The target is the Sigma 54 modulation/S30EA-like ribosomal protein from Sphaerotilaceae.

Target sequence: MHIEFESRDPATTLLRDTLQQRLRSALRRLAWWVPHARVRLVDDNGPRGGQDKRCQLQLSPRQGPPVVVTAVADDWRTAFERALARAAQGLRRRHARQQDRPLLTGR

Starting nanobody, numbered sequentially along the chain: EVQLVESGGGLVQPGGSLRLSCAASGFNVYESVISWVRQAPGKGLEWVSYILSGSSYVNYADSVKGRFTISRDNSKNTLYLQMNSLRAEDTASYYCARINEDFNGTYVWGQGTLVTVSS

Backbone model:
Amino acid sequence: MHIEFESRDPATTLLRDTLQQRLRSALRRLAWWVPHARVRLVDDNGPRGGQDKRCQLQLSPRQGPPVVVTAVADDWRTAFERALARAAQGLRRRHARQQDRPLLTGR
Amino acid sequence: EVQLVESGGGLVQPGGSLRLSCAASGFNVYESVISWVRQAPGKGLEWVSYILSGSSYVNYADSVKGRFTISRDNSKNTLYLQMNSLRAEDTASYYCARINEDFNGTYVWGQGTLVTVSS
């Protein structure tokens, strides 16, 4: 699995390797059909703080549309773990179905 | 205010080429996961291609791989689909769709542009 990591916030520099390793570990059984992933970390609030750390995961299966999940939390790691749990669930559902779903049904 | 407008469809002979455009307004195409989907007459929707947000990573359905190329022009806020070596089975309405969060499953898409490949 190849993982792209994007963040404009210097505070996330030390998280990159840890989050990439966590993602590889969590998706190890699905890596054969999810060759690419992208992790985006964004601070939404600017001046205020709060639950404003956003993590978006874009998981790219070999066939079909990407799984795109976003979660928000007080800190980057919590946002990441929430997004990961939702993305893993979405991948398992798609893998179990094995046929084309209407792309625009949403979920 | 979020809009996607597809254009560039038309009638083309097998083996021909077309370039579809998807002009976006109300959001930045670079910051969104955007895809092309199509619907052949009497059929369901079929995913064609996508480009990841903030990335050069692209992917294609096997049925179009090697013939179609997706690209993005950030200065014009526009997505393109270059379609080469067109076949009768490529006849469909083509839609550009912004993929939002899967959790609530919301997509924004345009009215589509019709591509007809005459045999």
């Amino acid at each position: 699995m190849h993982i792209e990591f994007e963040s404009r916030d210097p505070a996330t520099t030390l998280l990159r390797d840890t989050l990439q390793q966590r993602l590889r570990s969590a998706l190890r059984r699905l890596a054969w059909w999810v060759p690419h992933a992208r992790v985006r970390l964004v601070d939404d609030n600017g001046p205020r703080g709060g639950q404003d750390k956003r993590c978006q995961l874009q998981l790219s299966p070999r066939q079909g549309p990407p799984v795109v999940v976003t979660a928000v939390a007080d800190d980057w790691r919590t946002a990441f773990e929430r997004a990961l749990a939702r993305a893993a669930q979405g991948l398992r559902r798609r893998h179990a179905r094995q046929q084309d779903r209407p792309l625009l049904t949403g979920r | 205010e979020v809009q996607l407008v597809e254009s560039g469809g038309g009638l083309v002979q097998p083996g021909g080429s077309l370039r579809l455009s998807c002009a976006a307004s109300g959001f930045n195409v670079y910051e969104s996961v955007i895809s092309w989907v199509r619907q052949a007459p009497g059929k369901g929707l079929e995913w064609v291609s996508y480009i990841l947000s903030g990335s050069s990573y692209v992917n294609y359905a096997d049925s179009v791989k090697g013939r179609f190329t997706i690209s993005r022009d950030n200065s014009k806020n526009t997505l393109y689909l270059q379609m080469n070596s067109l076949r009768a089975e490529d006849t469909a309405s083509y839609y550009c769709a912004r993929i939002n969060e899967d959790f609530n499953g919301t997509y924004v898409w345009g009215q589509g542009t019709l591509v007809t490949v005459s045999s």

All structures here are computed rather than measured, so every effect on binding is a prediction.

## Variant 1

Do p.Tyr50Leu, p.Ser53Leu, p.Tyr57Leu and p.Gly105Tyr together make a stronger binder, a weaker one, or no change?

A much weaker one, as predicted, so the starting design remains the incumbent, the best so far. In its CDR2, Tyr50 hydrogen-bonds to target Ser60, Ser53 bonds to target Arg38, Arg40, Gln56 and Gln58, and Tyr57 rests against target His36 and Ser60. The variant has no reliable placement. Leucine side chains cannot hydrogen-bond, which may matter, but no single replacement can be blamed.

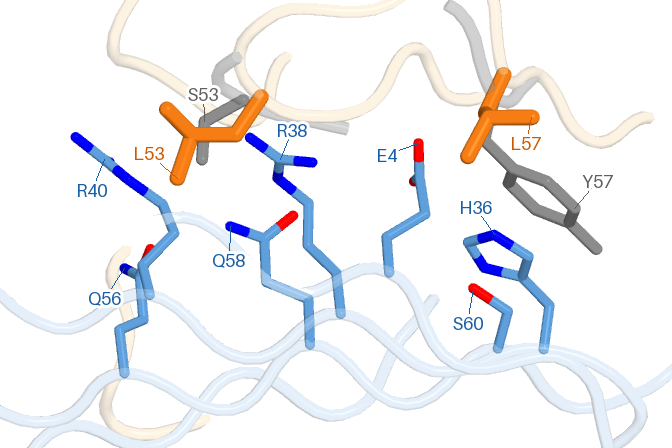
Binder p.Tyr57Leu and p.Ser53Leu are overlaid on the incumbent's pose near target His36, Arg38 and Gln58, with old side chains gray, new ones orange and target residues blue. Here and below, any dashes link polar atoms that lie close in one sampled model; the text counts only contacts that most of the models share.

## Variant 2

Would p.Tyr50Arg, p.Leu52Val, p.Glu101Lys and p.Phe103Tyr bind better or worse than the incumbent?

Far worse in the model, with no dependable pose. In the incumbent, Leu52 touches target Gln58 and Glu101 forms a salt bridge with target Arg54. Adding positive charge against an arginine-rich target is one plausible cost.

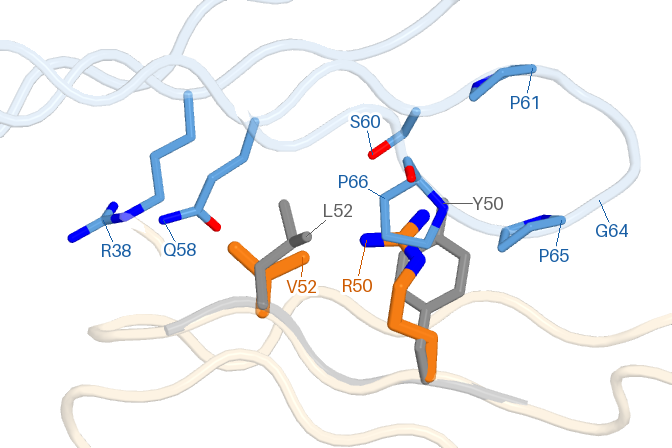
Binder p.Tyr50Arg and p.Leu52Val are overlaid on the incumbent's pose near target Gln58, Ser60 and Pro66.

## Variant 3

How does p.Tyr57Gly change affinity?

It probably lowers it sharply. Glycine removes the ring lying against target His36 and Ser60, and the modelled complex becomes uncertain. That packing appears important, though glycine may also loosen CDR2.

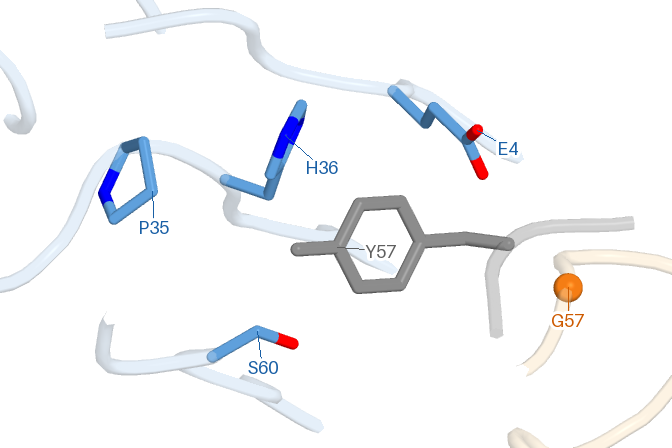
Binder p.Tyr57Gly is shown with target His36 and Ser60.

## Variant 4

Where does p.Asp102Gly belong: stronger, weaker or unchanged?

Unchanged, by prediction. This CDR3 aspartate only grazes target Val68, and glycine merely brushes target Val68, Val69 and Thr70. The side chain seems dispensable, but the incumbent keeps it.

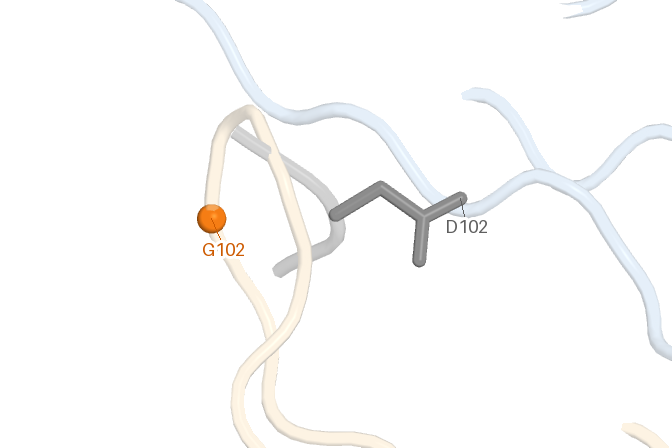
Binder p.Asp102Gly is shown with the old binder overlaid on the new pose and no target residue close enough to draw.

## Variant 5

Is p.Ile34Leu better or worse at binding than the incumbent?

Neither; it is computed to be about the same. This CDR1 position makes no lasting target contact with either side chain. Binder Glu101 gains contact with target Val68, and binder Phe103 with target Gly90, without evident benefit.

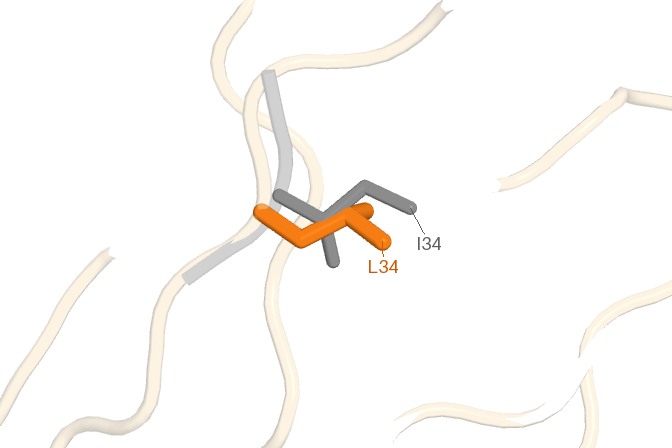
Binder p.Ile34Leu has no target residue close enough to draw.

## Variant 6

What do p.Glu31Lys, p.Gly54Asp, p.Asp102Glu and p.Phe103Trp do to affinity?

They probably lower it greatly, and no trustworthy pose emerges. Lysine cannot reproduce the salt bridge from binder Glu31 to target Arg40, and aspartate might strain the turn where the backbone of binder Gly54 bonds to target Arg38. The CDR3 replacements could also contribute.

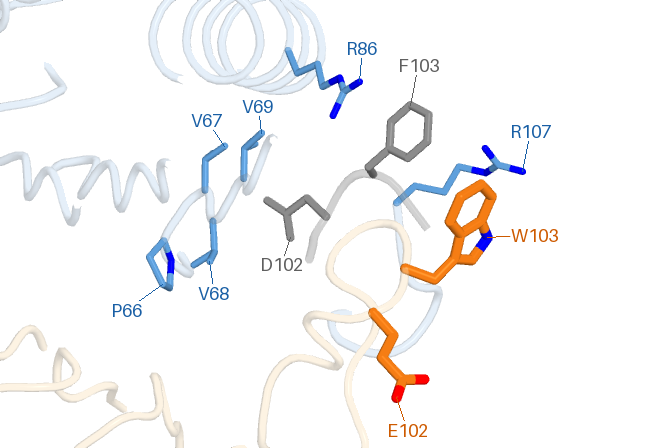
Binder p.Phe103Trp and p.Asp102Glu are overlaid on the incumbent's pose near target Val68, Val69 and Arg86.

## Variant 7

Do p.Glu31Asp, p.Tyr50Met, p.Leu52Phe and p.Ile99Val give a stronger binder, a weaker one, or no change?

A stronger predicted binder, which becomes the incumbent with all four replacements. Where Leu52 reached only target Gln58, Phe52 spreads across target His36, Ala37, Arg38, Gln58, Leu59 and Ser60. A flat ring plausibly suits this strand surface.

Binder Asp31 keeps the salt bridge to target Arg40, Met50 retains contact with target Pro66, and Val99 with target Val68. The pose shifts, and binder Tyr57 and Asn59 now hydrogen-bond to target Ser60 in place of Tyr50. The gain belongs to the set as a whole.

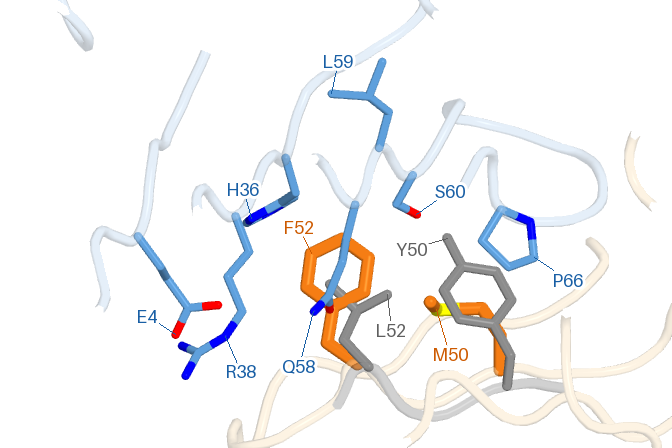
Binder p.Leu52Phe and p.Tyr50Met are shown with target His36, Arg38, Gln58, Ser60 and Pro66.

## Variant 8

Would p.Phe52Val, p.Asn59Asp, p.Asn104Phe and p.Gly105Asp bind better or worse than the incumbent?

Much worse, according to the model, which cannot settle on a pose. Valine is probably too small to cover the surface under binder Phe52. Aspartate also lacks the side-chain donor of binder Asn59, which bonds to target Ser60 and the backbone of target Pro61 and Arg62. Neither effect is isolated.

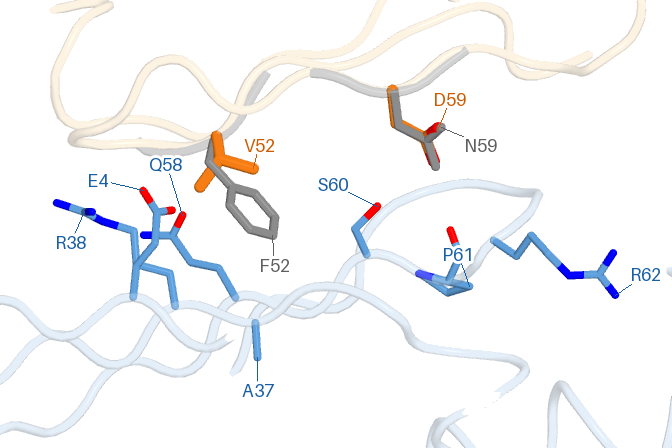
Binder p.Phe52Val and p.Asn59Asp are overlaid on the incumbent's pose near target Arg38, Gln58, Ser60 and Pro61.

## Variant 9

How does p.Asp102Gly change this incumbent's affinity?

It probably leaves it unchanged. A glancing contact with target Val68 becomes a hydrogen bond between backbones, and binder Phe103 reaches target Gly90. These additions bring no clear predicted gain, and the replacement is not kept.

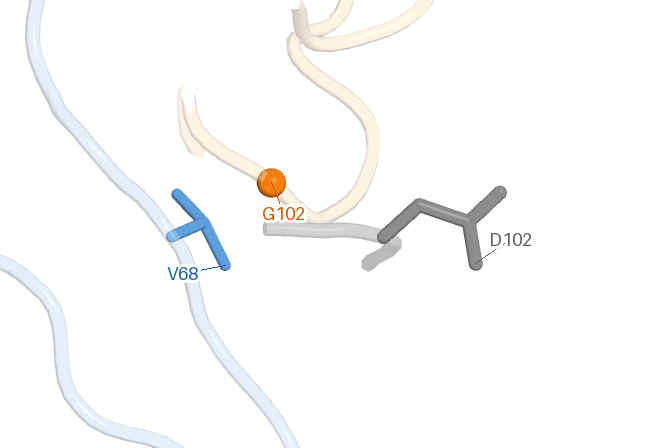
Binder p.Asp102Gly is shown with target Val68.

## Variant 10

Which fits p.Val33Ala, p.Phe52Trp, p.Ser55Val and p.Val99Pro: stronger, weaker or unchanged?

Far weaker, as modelled, with the placement uncertain. In the incumbent, Val33 and Val99 both meet target Val68, while Ser55 hydrogen-bonds to target Glu4. Smaller alanine, lost hydroxyl, restrictive proline and bulkier tryptophan are all possible causes.

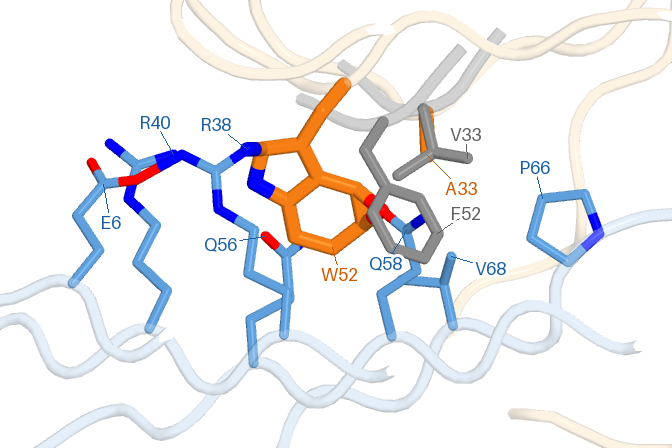
Binder p.Phe52Trp and p.Val33Ala are shown with target Arg38, Gln58, Pro66 and Val68.

## Variant 11

Does p.Glu101Tyr bind better or worse than the incumbent?

Far worse, by prediction, and no convincing pose remains. Binder Glu101 lies against target Thr70. That modest contact hardly explains the loss; the ring may not fit, or the negative charge may matter near the target's arginines.

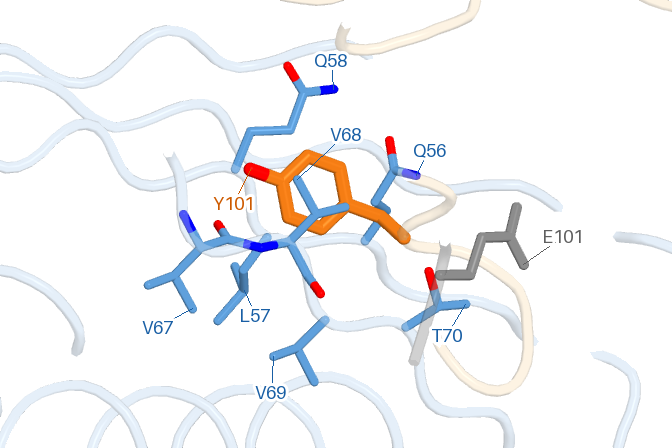
Binder p.Glu101Tyr is overlaid on the incumbent's pose near target Gln56, Val68 and Thr70.

## Variant 12

How do p.Ser53Tyr, p.Phe103Val, p.Gly105Leu and p.Tyr107Trp affect affinity?

They probably reduce it steeply, leaving the pose unresolved. Tyrosine could crowd the spot where binder Ser53 bonds to target Arg38 and Gln58. Valine may not reach target Val69 and Arg86 as binder Phe103 does. Binder Gly105 and Tyr107 only skim the target, and their replacements cannot be judged separately.

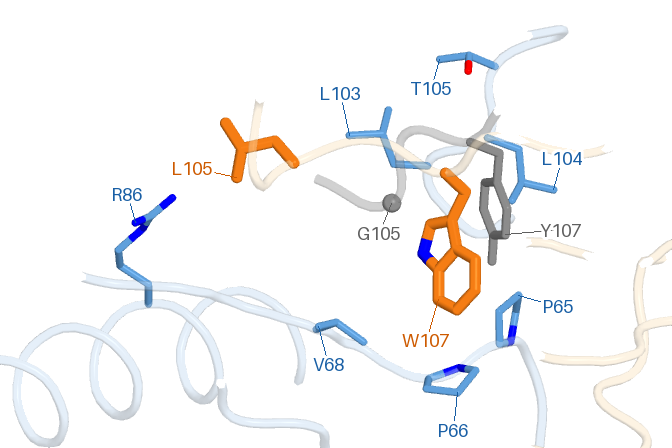
Binder p.Tyr107Trp and p.Gly105Leu are shown with target Pro65, Pro66 and Leu104.

## Variant 13

Is the binder stronger, weaker or unchanged with p.Asp31Glu, p.Met50Ile, p.Tyr57His and p.Tyr107Lys?

It is expected to be much weaker, with no reliable pose. Glutamate at binder position 31 paired with target Arg40 in the starting design, so suspicion falls more on the others. These alter the contact with target Pro66, shrink the ring beside target His36 and Ser60, and add positive charge.

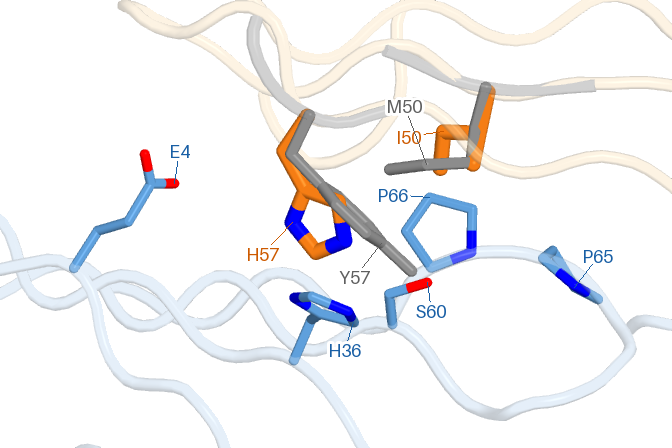
Binder p.Tyr57His and p.Met50Ile are overlaid on the incumbent's pose near target His36, Ser60 and Pro66.

## Variant 14

Would p.Asn100Gly bind better or worse than the incumbent?

Neither; the prediction is about level, so the incumbent stands. Both residues only brush target Val68. Binder Ser53 regains bonds to target Arg40 and Gln56, and binder Glu101 meets target Val68, to no clear advantage.

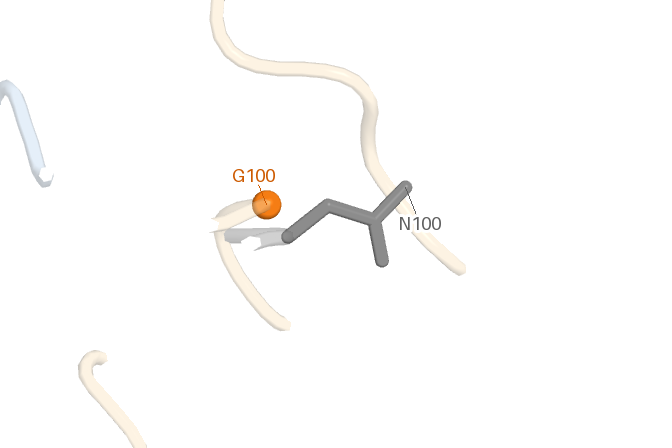
Binder p.Asn100Gly has no target residue close enough to draw.

## Variant 15

How does p.Tyr107Met change affinity?

It probably lowers it greatly, and the pose becomes uncertain. Binder Tyr107 has only light contacts with target Pro65, Pro66 and the tail from Leu103 to Gly106, which do not explain so large a loss. An aromatic ring here may help support CDR3.

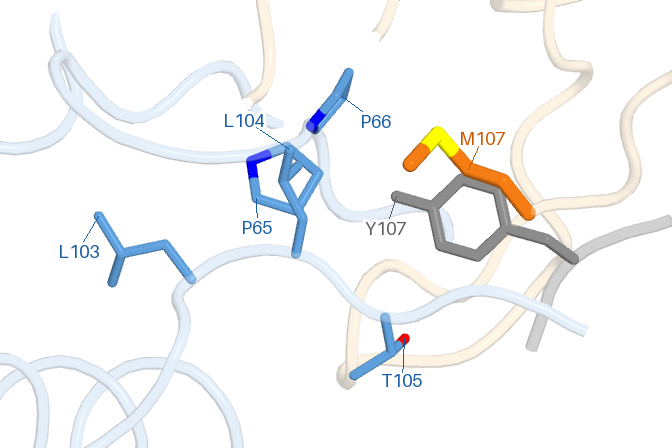
Binder p.Tyr107Met is shown with target Pro65, Pro66 and Leu104.

## Variant 16

Do p.Ser53Glu, p.Ser55Gly, p.Glu101Leu and p.Phe103Gly make the binder stronger, weaker or no different?

Far weaker in the computation, with no dependable placement. The set removes the hydroxyls bonding to target Gln58 and Glu4, the acid beside target Thr70, and the ring against target Val69 and Arg86. Any of these losses could contribute.

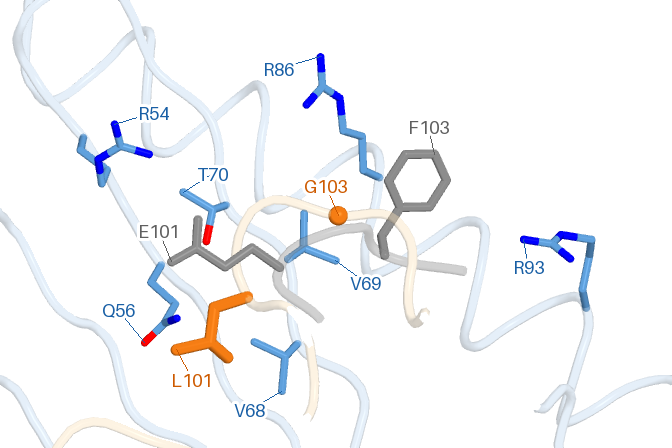
Binder p.Glu101Leu and p.Phe103Gly are overlaid on the incumbent's pose near target Val69, Thr70 and Arg86.

## Variant 17

Would p.Val58Thr, p.Asn100Gly, p.Gly105Asn and p.Tyr107Trp bind better or worse than the incumbent?

Better, as predicted, and all four pass into the new incumbent. Binder Trp107 settles against target Pro65, which tyrosine only skimmed; aromatic faces often suit proline rings. Binder Thr58 and Asn105 make no lasting contact, and Gly100 still grazes target Val68.

As the pose shifts, binder Val99, Glu101 and Phe103 gain target Pro66, Val68 and Val67 respectively, while binder Phe52 loses target His36. Tryptophan is a tempting explanation, but it is never tested alone and also appears in variant 12.

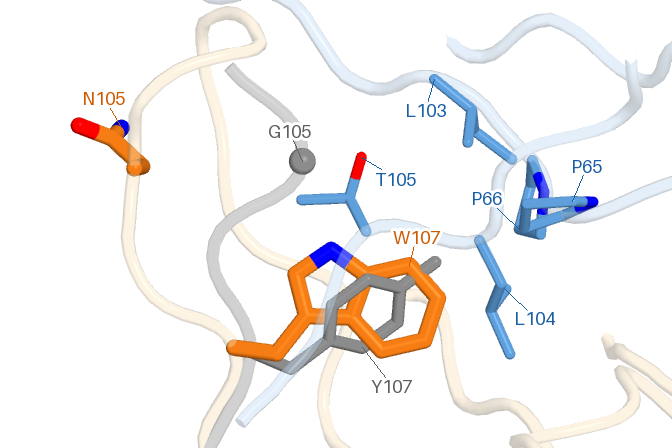
Binder p.Tyr107Trp and p.Gly105Asn are shown with target Pro65, Pro66 and Thr105.

## Variant 18

What does p.Asp102Gly do to affinity in this background?

It probably raises it, and the variant becomes the incumbent. Aspartate and glycine both form the backbone hydrogen bond with target Val68. The difference lies next door: binder Glu101 leaves target Val68, rests against target Val69 and Thr70, and bonds to the latter's backbone. Glycine's flexibility may allow this adjustment. The same replacement is neutral in variants 4 and 9, so its value seems to depend on context.

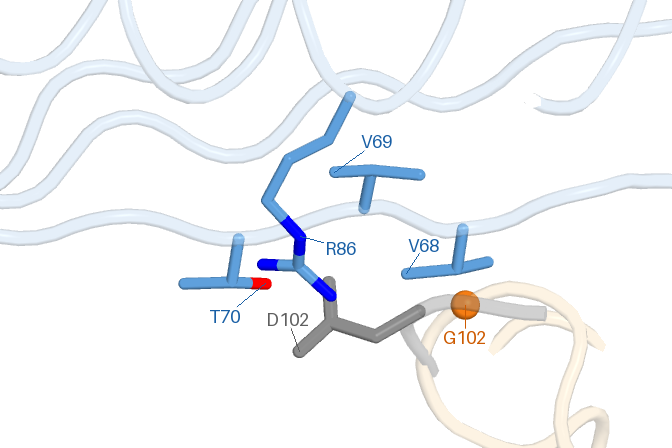
Binder p.Asp102Gly is shown with target Val68, Val69, Thr70 and Arg86.

## Variant 19

Is p.Tyr30Asp a stronger binder, a weaker one, or no change?

No change is predicted, and the incumbent stays. Neither side chain at this CDR1 position engages the target consistently, which likely explains the tolerance.

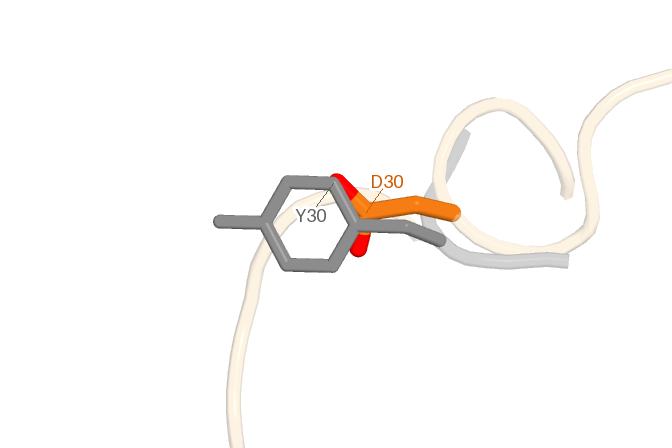
Binder p.Tyr30Asp has no target residue close enough to draw.

## What the target favors

Variant 18 is the overall best, with a confidently modelled interface and far better predicted binding than the start.

Final sequence: EVQLVESGGGLVQPGGSLRLSCAASGFNVYDSVISWVRQAPGKGLEWVSMIFSGSSYTNYADSVKGRFTISRDNSKNTLYLQMNSLRAEDTASYYCARVGEGFNNTWVWGQGTLVTVSS

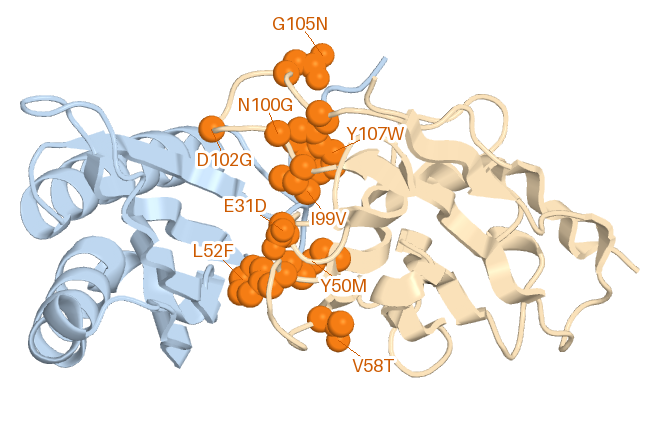
The whole final complex shows the target in pale blue, the binder in pale orange, and side chains that differ from the start as orange spheres.

On the target's strands around His36, Arg38, Gln58 and Ser60, the predictions favor aromatic rings at binder positions 52 and 57. Small or polar neighbors supply hydrogen bonds: binder Ser53, Gly54, Ser55 and Asn59.

Target Pro65, Pro66 and Val68 suit nonpolar cover, shared among binder Val33, Trp47, Met50, Val99 and Trp107. Framework Val37 and Leu45 meet target Leu104, and framework Asp62 bonds to target Gln63.

In CDR3, the final model favors Glu101, which bonds to target Thr70 and forms a salt bridge with target Arg86. Gly102 pairs with the backbone of target Val68, and Phe103 lies against target Val67 and the helix at Ala87, Gly90 and Leu91.

The clearest things to avoid are glycine at binder position 57, tyrosine at 101 and methionine at 107, each a large predicted loss on its own. Added positive charge and larger residues at binder position 53 also look unfavorable, though that evidence comes only from combined replacements.